Interviewer: A phenylalanine on a strand is the only aromatic residue in the site we are considering, a patch of helix, strand and loop on a cadmium, zinc and cobalt-transporting ATPase from Campylobacter. The binder is a nanobody, numbered sequentially along its chain.

The target, possibly a single domain: MCKKFTLKNLECANCASKMEEQISKINGVQSVSINFITTKMKLNYDENMEDEILNRCQSIISKIEPNTIMEIL

The starting nanobody: QVQLQESGGGLVQPGGSLRLSCAASGSIYSNDVVGWYRQAPGKQREPVAISPTPDDIRYAEPVKGRFTISRDNAQNKVYLQMNSLKPEDTAVYYCWLWIARSARASWGQGTQVTVSS

Backbone model:
Amino acid sequence: MCKKFTLKNLECANCASKMEEQISKINGVQSVSINFITTKMKLNYDENMEDEILNRCQSIISKIEPNTIMEIL
Amino acid sequence: QVQLQESGGGLVQPGGSLRLSCAASGSIYSNDVVGWYRQAPGKQREPVAISPTPDDIRYAEPVKGRFTISRDNAQNKVYLQMNSLKPEDTAVYYCWLWIARSARASWGQGTQVTVSS
């Protein structure tokens, strides 16, 4: 499954890099790309684990930059 | 879409306590991310407490030790216990829920908390 998201209120480039690194380690995530300039995230993942993966993504994002909210495009 | 409604705000003296409640129109699951944000006049909305799971909670530094987030999934409610309130805590407080099923946040309408002598 491939989905694209906006990371609302993403304001820290180093935070975006940390998010990308940690999200890439989630079980079932095949690839992740966060573009700091456009604030877009592209995620390829196992659709059978979607709810767990997406919850974990937002959890990681919230720990790194609490004002940043992931929303589906 | 889950709708959220806050209650429990009001005027309180410094050192006082308030308990905010947030009622959700649908089920809150253990793996939903819940939180409380606040916005003071002239400032950006900021996180106060974020709970990605019931056992994983983060507080903003100014409120650590004074505020406690909790949830009651059986009643579809989220709470914020605010103790030792300070004038700096004056803000509109918003309940927030991030739902994996829709990949979207839901925000409450906000409840005013005013800490003033």
């Amino acid at each position: 499954m491939c989905k694209k998201f906006t990371l609302k209120n993403l304001e820290c480039a180093n935070c975006a890099s940390k998010m990308e690194e940690q999200i890439s380690k989630i079980n079932g995530v095949q690839s992740v790309s966060i573009n700091f300039i456009t604030t877009k995230m592209k995620l390829n993942y196992d659709e059978n684990m979607e709810d767990e993966i997406l919850n974990r993504c937002q959890s990681i994002i919230s720990k790194i930059e609490p004002n940043t909210i992931m929303e589906i495009l | 879409q889950v709708q959220l409604q806050e209650s429990g705000g009001g005027l309180v003296q410094p050192g006082g306590s308030l308990r905010l409640s947030c009622a959700a129109s649908g089920s809150i699951y253990s793996n939903d991310v819940v939180g409380w944000y606040r916005q003071a006049p002239g400032k950006q909305r900021e996180p106060v407490a974020i709970s990605p799971t019931p056992d994983d909670i983060r507080y903003a530094e100014p409120v650590k030790g004074r505020f406690t987030i909790s949830r009651d999934n059986a009643q579809n409610k989220v709470y914020l216990q605010m103790n030792s309130l300070k004038p700096e805590d004056t803000a509109v407080y918003y309940c927030w829920l991030w739902i994996a099923r829709s990949a979207r946040a839901s925000w409450g309408q906000g409840t005013q908390v005013t800490v003033s002598s």

How should I read your answers?

Designer: Every structure and outcome is computed, with no experiment behind it. Each design is compared with the incumbent, the best so far. Initially that is the starting nanobody, which the predictions cannot place reliably on the target.

Interviewer: Will R58K, in CDR2, let the binder engage the target more strongly?

Designer: No, it is predicted to bind about as strongly. The new lysine only grazes the target's Ser62, Lys63 and Pro66. Exchanging one long, positive side chain for another seems to add little, so the incumbent stays.

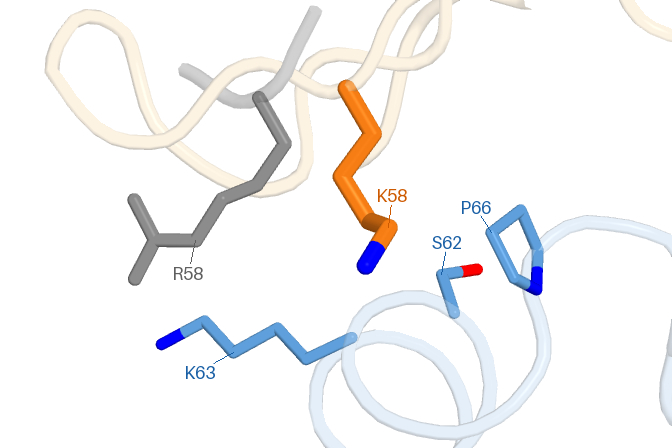
R58K beside the target's Ser62, Lys63 and Pro66, with the old side chain gray, the new one orange and target residues blue, as in all close-ups. The close-ups each come from a single predicted structure, whose polar contacts are dashed; the discussion ignores those that don't recur across predictions.

Interviewer: Do W98F and R104E, both in CDR3, weaken or strengthen the grip?

Designer: They weaken it, in the prediction. One shrinks an aromatic ring system and the other reverses a charge, but with no reliable pose before or after, contacts cannot explain the decline.

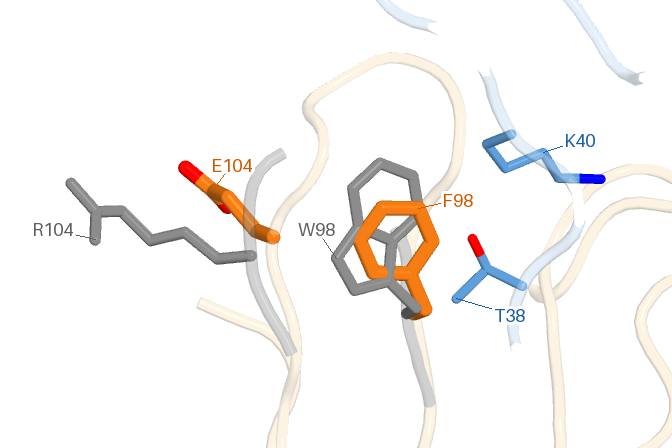
W98F and R104E with the target's Thr38 and Lys40, the old binder laid onto the new pose.

Interviewer: Suppose I drop A105R, also in CDR3. Would I miss a better binder?

Designer: No, drop it; predicted binding declines. A methyl group gives way to a long, charged side chain, and the binder's placement remains too uncertain to say why that hurts.

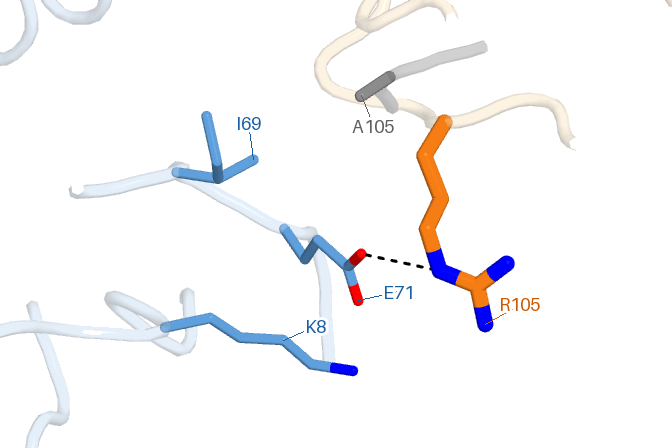
A105R with the target's Lys8, Ile69 and Glu71.

Interviewer: Do D32L and V33D in CDR1, together with A105N, improve binding?

Designer: No, they make predicted binding worse. The negative charge in CDR1 moves along one position and CDR3 gains an amide. There is still no dependable pose to interpret, so the starting sequence remains the incumbent.

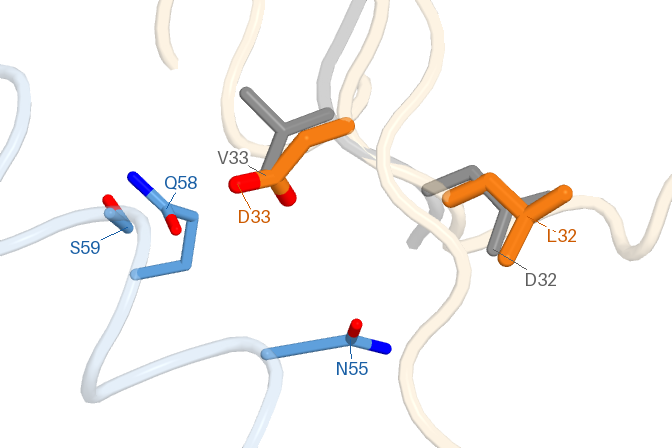
V33D and D32L with the target's Asn55, Gln58 and Ser59.

Interviewer: Does P52F, in CDR2, make the binder stick better?

Designer: Yes, predicted binding improves greatly, and a defined pose emerges. The binder's Phe52 lies against Ser59, Ser62 and Lys63 on the target's helix, while its backbone hydrogen-bonds to Asn55. Small serines plausibly leave room for a flat ring, and lysine offers a hydrocarbon stem to rest on. Removing proline also frees the backbone, which may help. This becomes the incumbent.

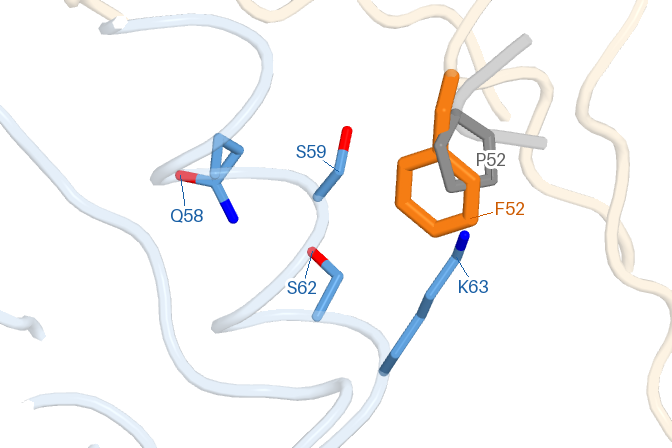
P52F with the target's Gln58, Ser59, Ser62 and Lys63.

Interviewer: Will V33I with W98R give stronger engagement?

Designer: No, it is predicted to be far weaker, and the pose becomes unreliable. In the incumbent, Val33 only brushes the target's Asn55 and Gln58. Trp98 does much more, packing against Leu54, Gln58 and Met70 and hydrogen-bonding to Gln58 and the Met70 backbone. A flexible, charged arginine seems a poor substitute on that partly hydrophobic surface, though the mutations are not separated here.

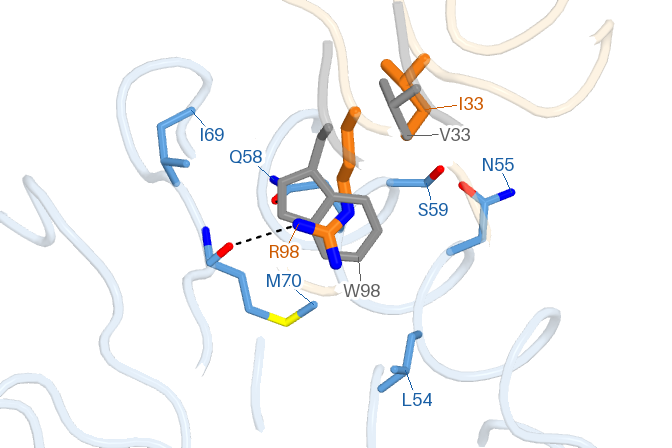
W98R and V33I with the target's Leu54, Asn55, Gln58, Ser59, Ile69 and Met70.

Interviewer: Do F52W and R58Y loosen or tighten the hold?

Designer: They loosen it greatly in the model. Trp52 covers the same three target residues as phenylalanine, but the backbone bond to Asn55 is gone. The binder's Arg58 packs against the target's Lys63 and hydrogen-bonds to its backbone, whereas tyrosine rests on Pro66 instead. The added bulk apparently does not repay two lost hydrogen bonds.

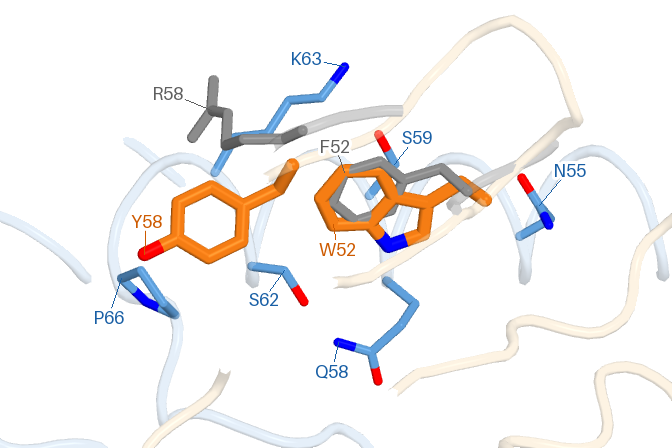
F52W and R58Y with the target's Asn55, Gln58, Ser59, Ser62, Lys63 and Pro66.

Interviewer: If I set aside F52W combined with R58D and W98M, am I losing a better binder?

Designer: No, expected binding falls sharply, with no trustworthy pose left. The mutations disturb the ring on the target's helix, the arginine at its Lys63 and the tryptophan at its Leu54 and Met70 all at once. Methionine is hydrophobic but lacks tryptophan's flat face and hydrogen-bond donor. No single mutation can take the blame.

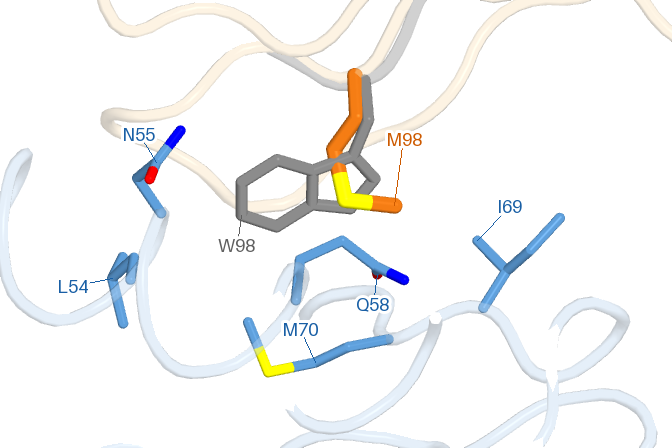
W98M with the target's Leu54, Asn55, Gln58, Ile69 and Met70, the variant laid onto the earlier design's pose.

Interviewer: Is binding improved by V33T, R58K and A100G?

Designer: No, it is predicted to be much worse. Thr33 loses valine's light contact, and Lys58 only skims the target's Lys63 and Pro66, without arginine's hydrogen bond. Where Ala100 brushes the target's Asp51 and Leu54, glycine makes a backbone bond to Asn55. A few other contacts form, but the binder's Phe52 loses its bond to Asn55, Ala103 leaves Phe5, and Ala105 loses its backbone bond to Glu71. The new contacts seem a poor trade.

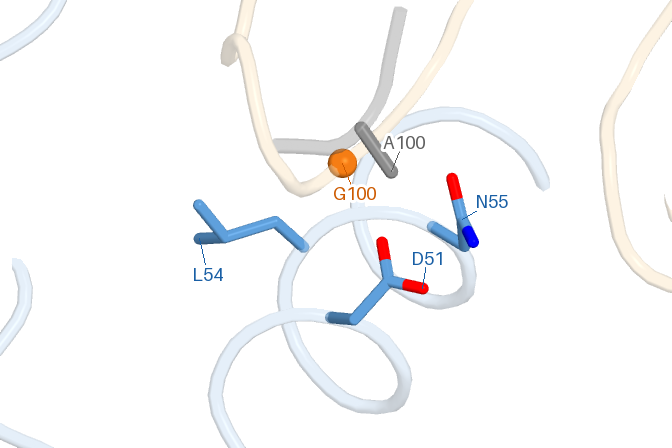
A100G with the target's Asp51, Leu54 and Asn55.

Interviewer: Would F52Y, A103G and R104K help the binder stick?

Designer: No, modelled binding is far worse. Tyr52 keeps the ring packing, but bonds to the target's Ser62 backbone instead of Asn55. Gly103 retains the backbone-to-backbone bond with the target's Ile72, yet has no methyl to put against Phe5. Position 104 shifts from Ile72 to Glu71, and Ala105 loses its bond there. A looser fit along the target's strand may contribute.

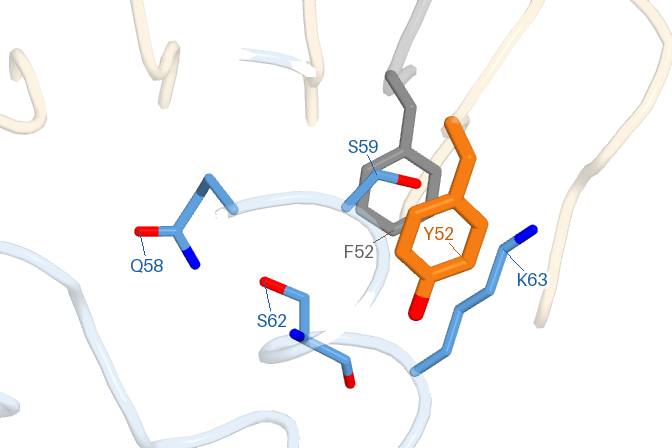
F52Y with the target's Gln58, Ser59, Ser62 and Lys63.

Interviewer: Will A103Y alone let it engage more strongly?

Designer: No, less strongly, by prediction. Tyrosine keeps alanine's contacts, also reaches the target's Lys3, Glu50, Leu54 and Ile72, and hydrogen-bonds to Glu50. However, the binder's Asn31 and Phe52 both lose their backbone bonds to Asn55, and Arg104 moves from Ile72 to Glu71. I infer that the large ring gains local contact by shifting the rest of the binder.

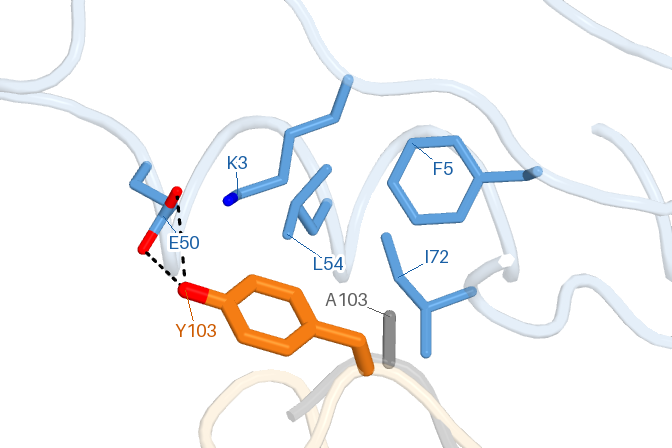
A103Y with the target's Lys3, Phe5, Glu50, Leu54 and Ile72.

Interviewer: What do N31D, D56Y and A105G do to the grip?

Designer: They weaken the predicted grip severely, leaving the pose uncertain. In the incumbent, Asp56 in CDR2 forms a salt bridge with the target's Lys63, which tyrosine cannot do. The backbones of Asn31 and Ala105 bond to the target's Asn55 and Glu71. Aspartate at 31 may be repelled by the target's Asp51, and glycine may loosen CDR3, but these effects cannot be separated.

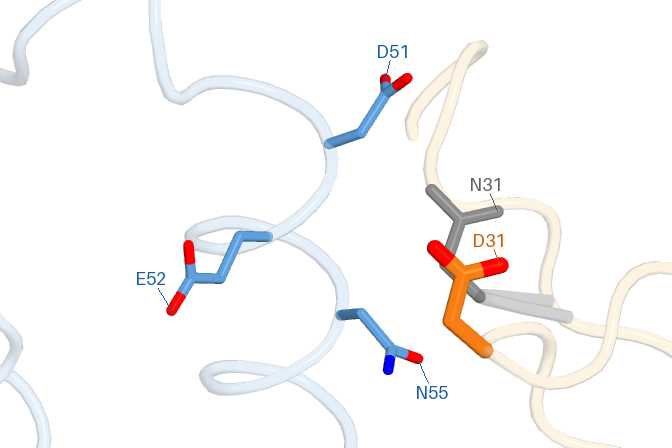
N31D with the target's Asp51, Glu52 and Asn55.

Interviewer: Would skipping F52N with R58Q and R101Y cost me a better binder?

Designer: No, computed binding declines. Asn52 keeps only the target's Ser59 among the ring's partners. Glutamine at binder position 58 still packs on Lys63 and bonds to the Ser62 backbone, while Tyr101, like arginine, hardly reaches Asp51. The binder's Val33 and Ile50 gain packing, but Ala103 leaves Phe5. Reduced coverage of the helix is a plausible cause.

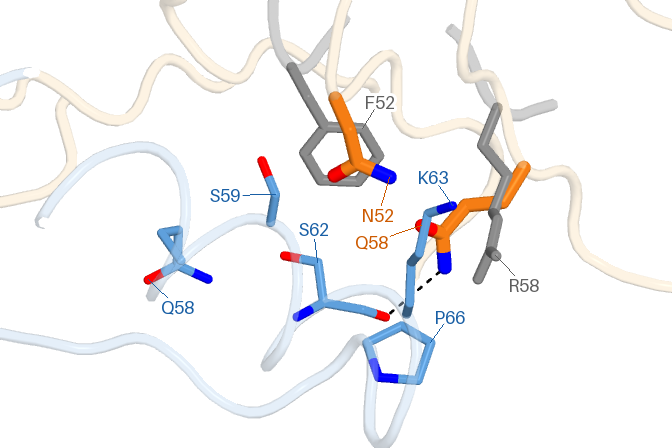
F52N and R58Q with the target's Gln58, Ser59, Ser62, Lys63 and Pro66.

Interviewer: Do V33I, I57L and S102T improve binding?

Designer: Yes, by a large predicted margin. Ile33 packs against the target's Gln58, which valine only brushes. Position 57 has no lasting target contact either way, and position 102 stays at the fringe of Ile72. The binder's Asn31 gains packing on Asp51, while Trp98 gives up its hydrogen bond to Gln58. Isoleucine's extra carbon may fill a gap, though credit belongs to the trio, and all three enter the incumbent. This also points to W98R as the likelier problem in the earlier pairing with V33I.

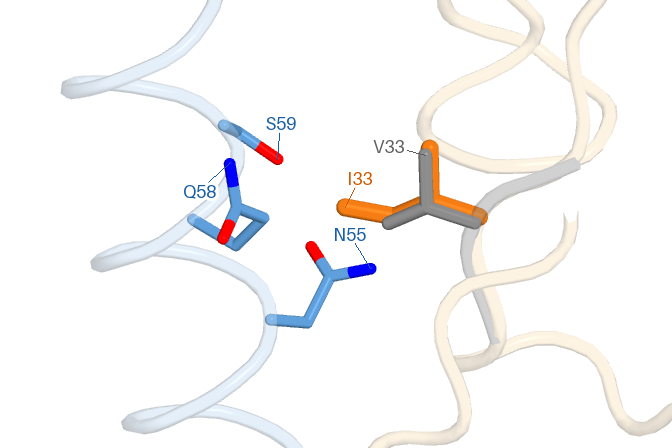
V33I with the target's Asn55, Gln58 and Ser59.

Interviewer: Does R58E make this binder stick better?

Designer: No, predicted binding becomes far worse. Glutamate packs on the target's Lys63, as arginine does, but forms no salt bridge despite the opposite charge. The binder's Ala103 gains Ile72 but loses Phe5, Asn31 leaves Asp51, and Phe52 loses its bond to Asn55. Arginine may help hold the overall pose, though its local contacts do not show how.

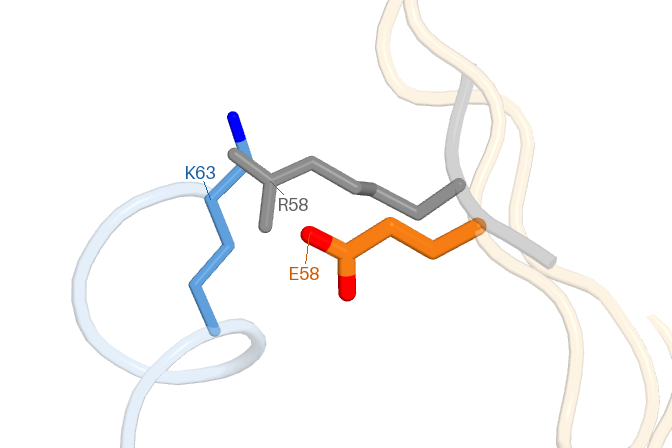
R58E with the target's Lys63.

Interviewer: Will F52N with R104Y engage the target more strongly?

Designer: No, the prediction is weaker. Asn52 keeps the backbone bond to the target's Asn55 and both packs against and hydrogen-bonds to Ser59, but no longer covers Ser62 or Lys63. Tyr104 lies on Glu71 instead of Ile72, and the binder's Asp56 loses its salt bridge. An extra polar bond does not appear to offset those losses.

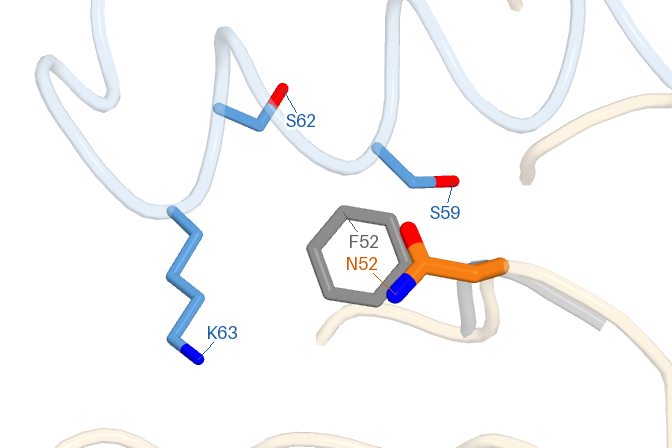
F52N with the target's Ser59, Ser62 and Lys63.

Interviewer: Do Y29S, in CDR1, and A105S weaken or strengthen the grip?

Designer: They strengthen it, in the prediction. Neither residue at 29 makes steady target contact. Ala105 bonds to the target's Glu71 through its backbone, while serine bonds through its side chain, a small hydroxyl well suited to a carboxylate. The binder's Trp96 also gains packing on Gln58. Ser105 is the more visible explanation, but an indirect effect of Ser29 is possible. Both are carried forward.

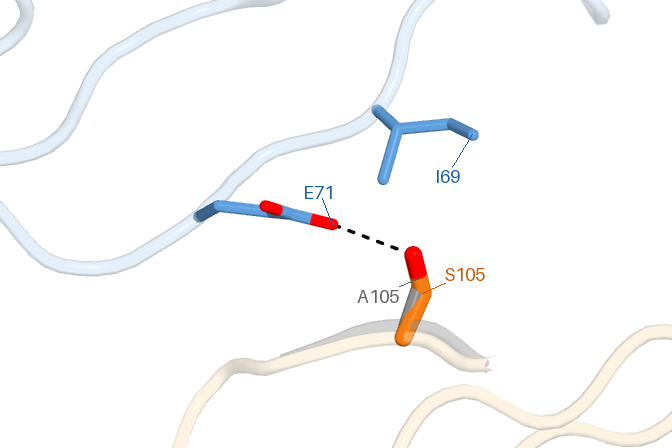
A105S with the target's Ile69 and Glu71.

Interviewer: Which design is best overall?

Designer: That one, carrying Y29S, V33I, P52F, I57L, S102T and A105S. It is predicted to bind far better than the start, with a confidently modelled interface.

Its sequence: QVQLQESGGGLVQPGGSLRLSCAASGSISSNDIVGWYRQAPGKQREPVAISFTPDDLRYAEPVKGRFTISRDNAQNKVYLQMNSLKPEDTAVYYCWLWIARTARSSWGQGTQVTVSS

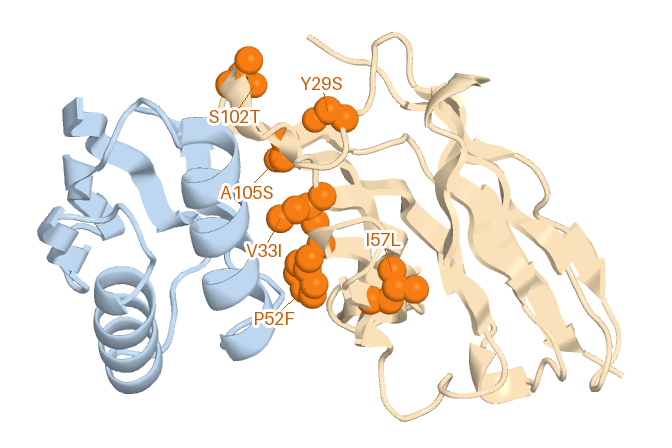
The final complex, with the target pale blue, the binder pale orange and side chains that differ from the start as orange spheres.

Interviewer: So what does this target want from a binder?

Designer: Along its helix, the predictions favor phenylalanine at binder position 52 over Ser59, Ser62 and Lys63, the only gain isolated to one mutation. They favor Trp98 across Leu54, Asn55, Gln58 and Met70, with Ile33 and Trp96 also against Gln58. The binder's Asn31 and Phe52 hold Asn55 through their backbones, Asp56 pairs with Lys63, and Arg58 packs there despite the like charge.

Along the target's strands, they favor a small Ala103 against Phe5 with a backbone bond to Ile72, Arg104 against Ile72, and a hydroxyl at 105 for Glu71. The binder's framework completes the interface, with Tyr37 and Pro47 at Pro66, Arg45 at Asn67, and Trp107 on Ile69.

The predictions argue against glutamate at binder position 58 and a bulky ring at 103. Replacing Phe52, Trp98, Asp56 or Arg104 also looks unfavorable, though only in combinations. Above all, avoid adding local contacts at the expense of the backbone bonds to the target's Asn55.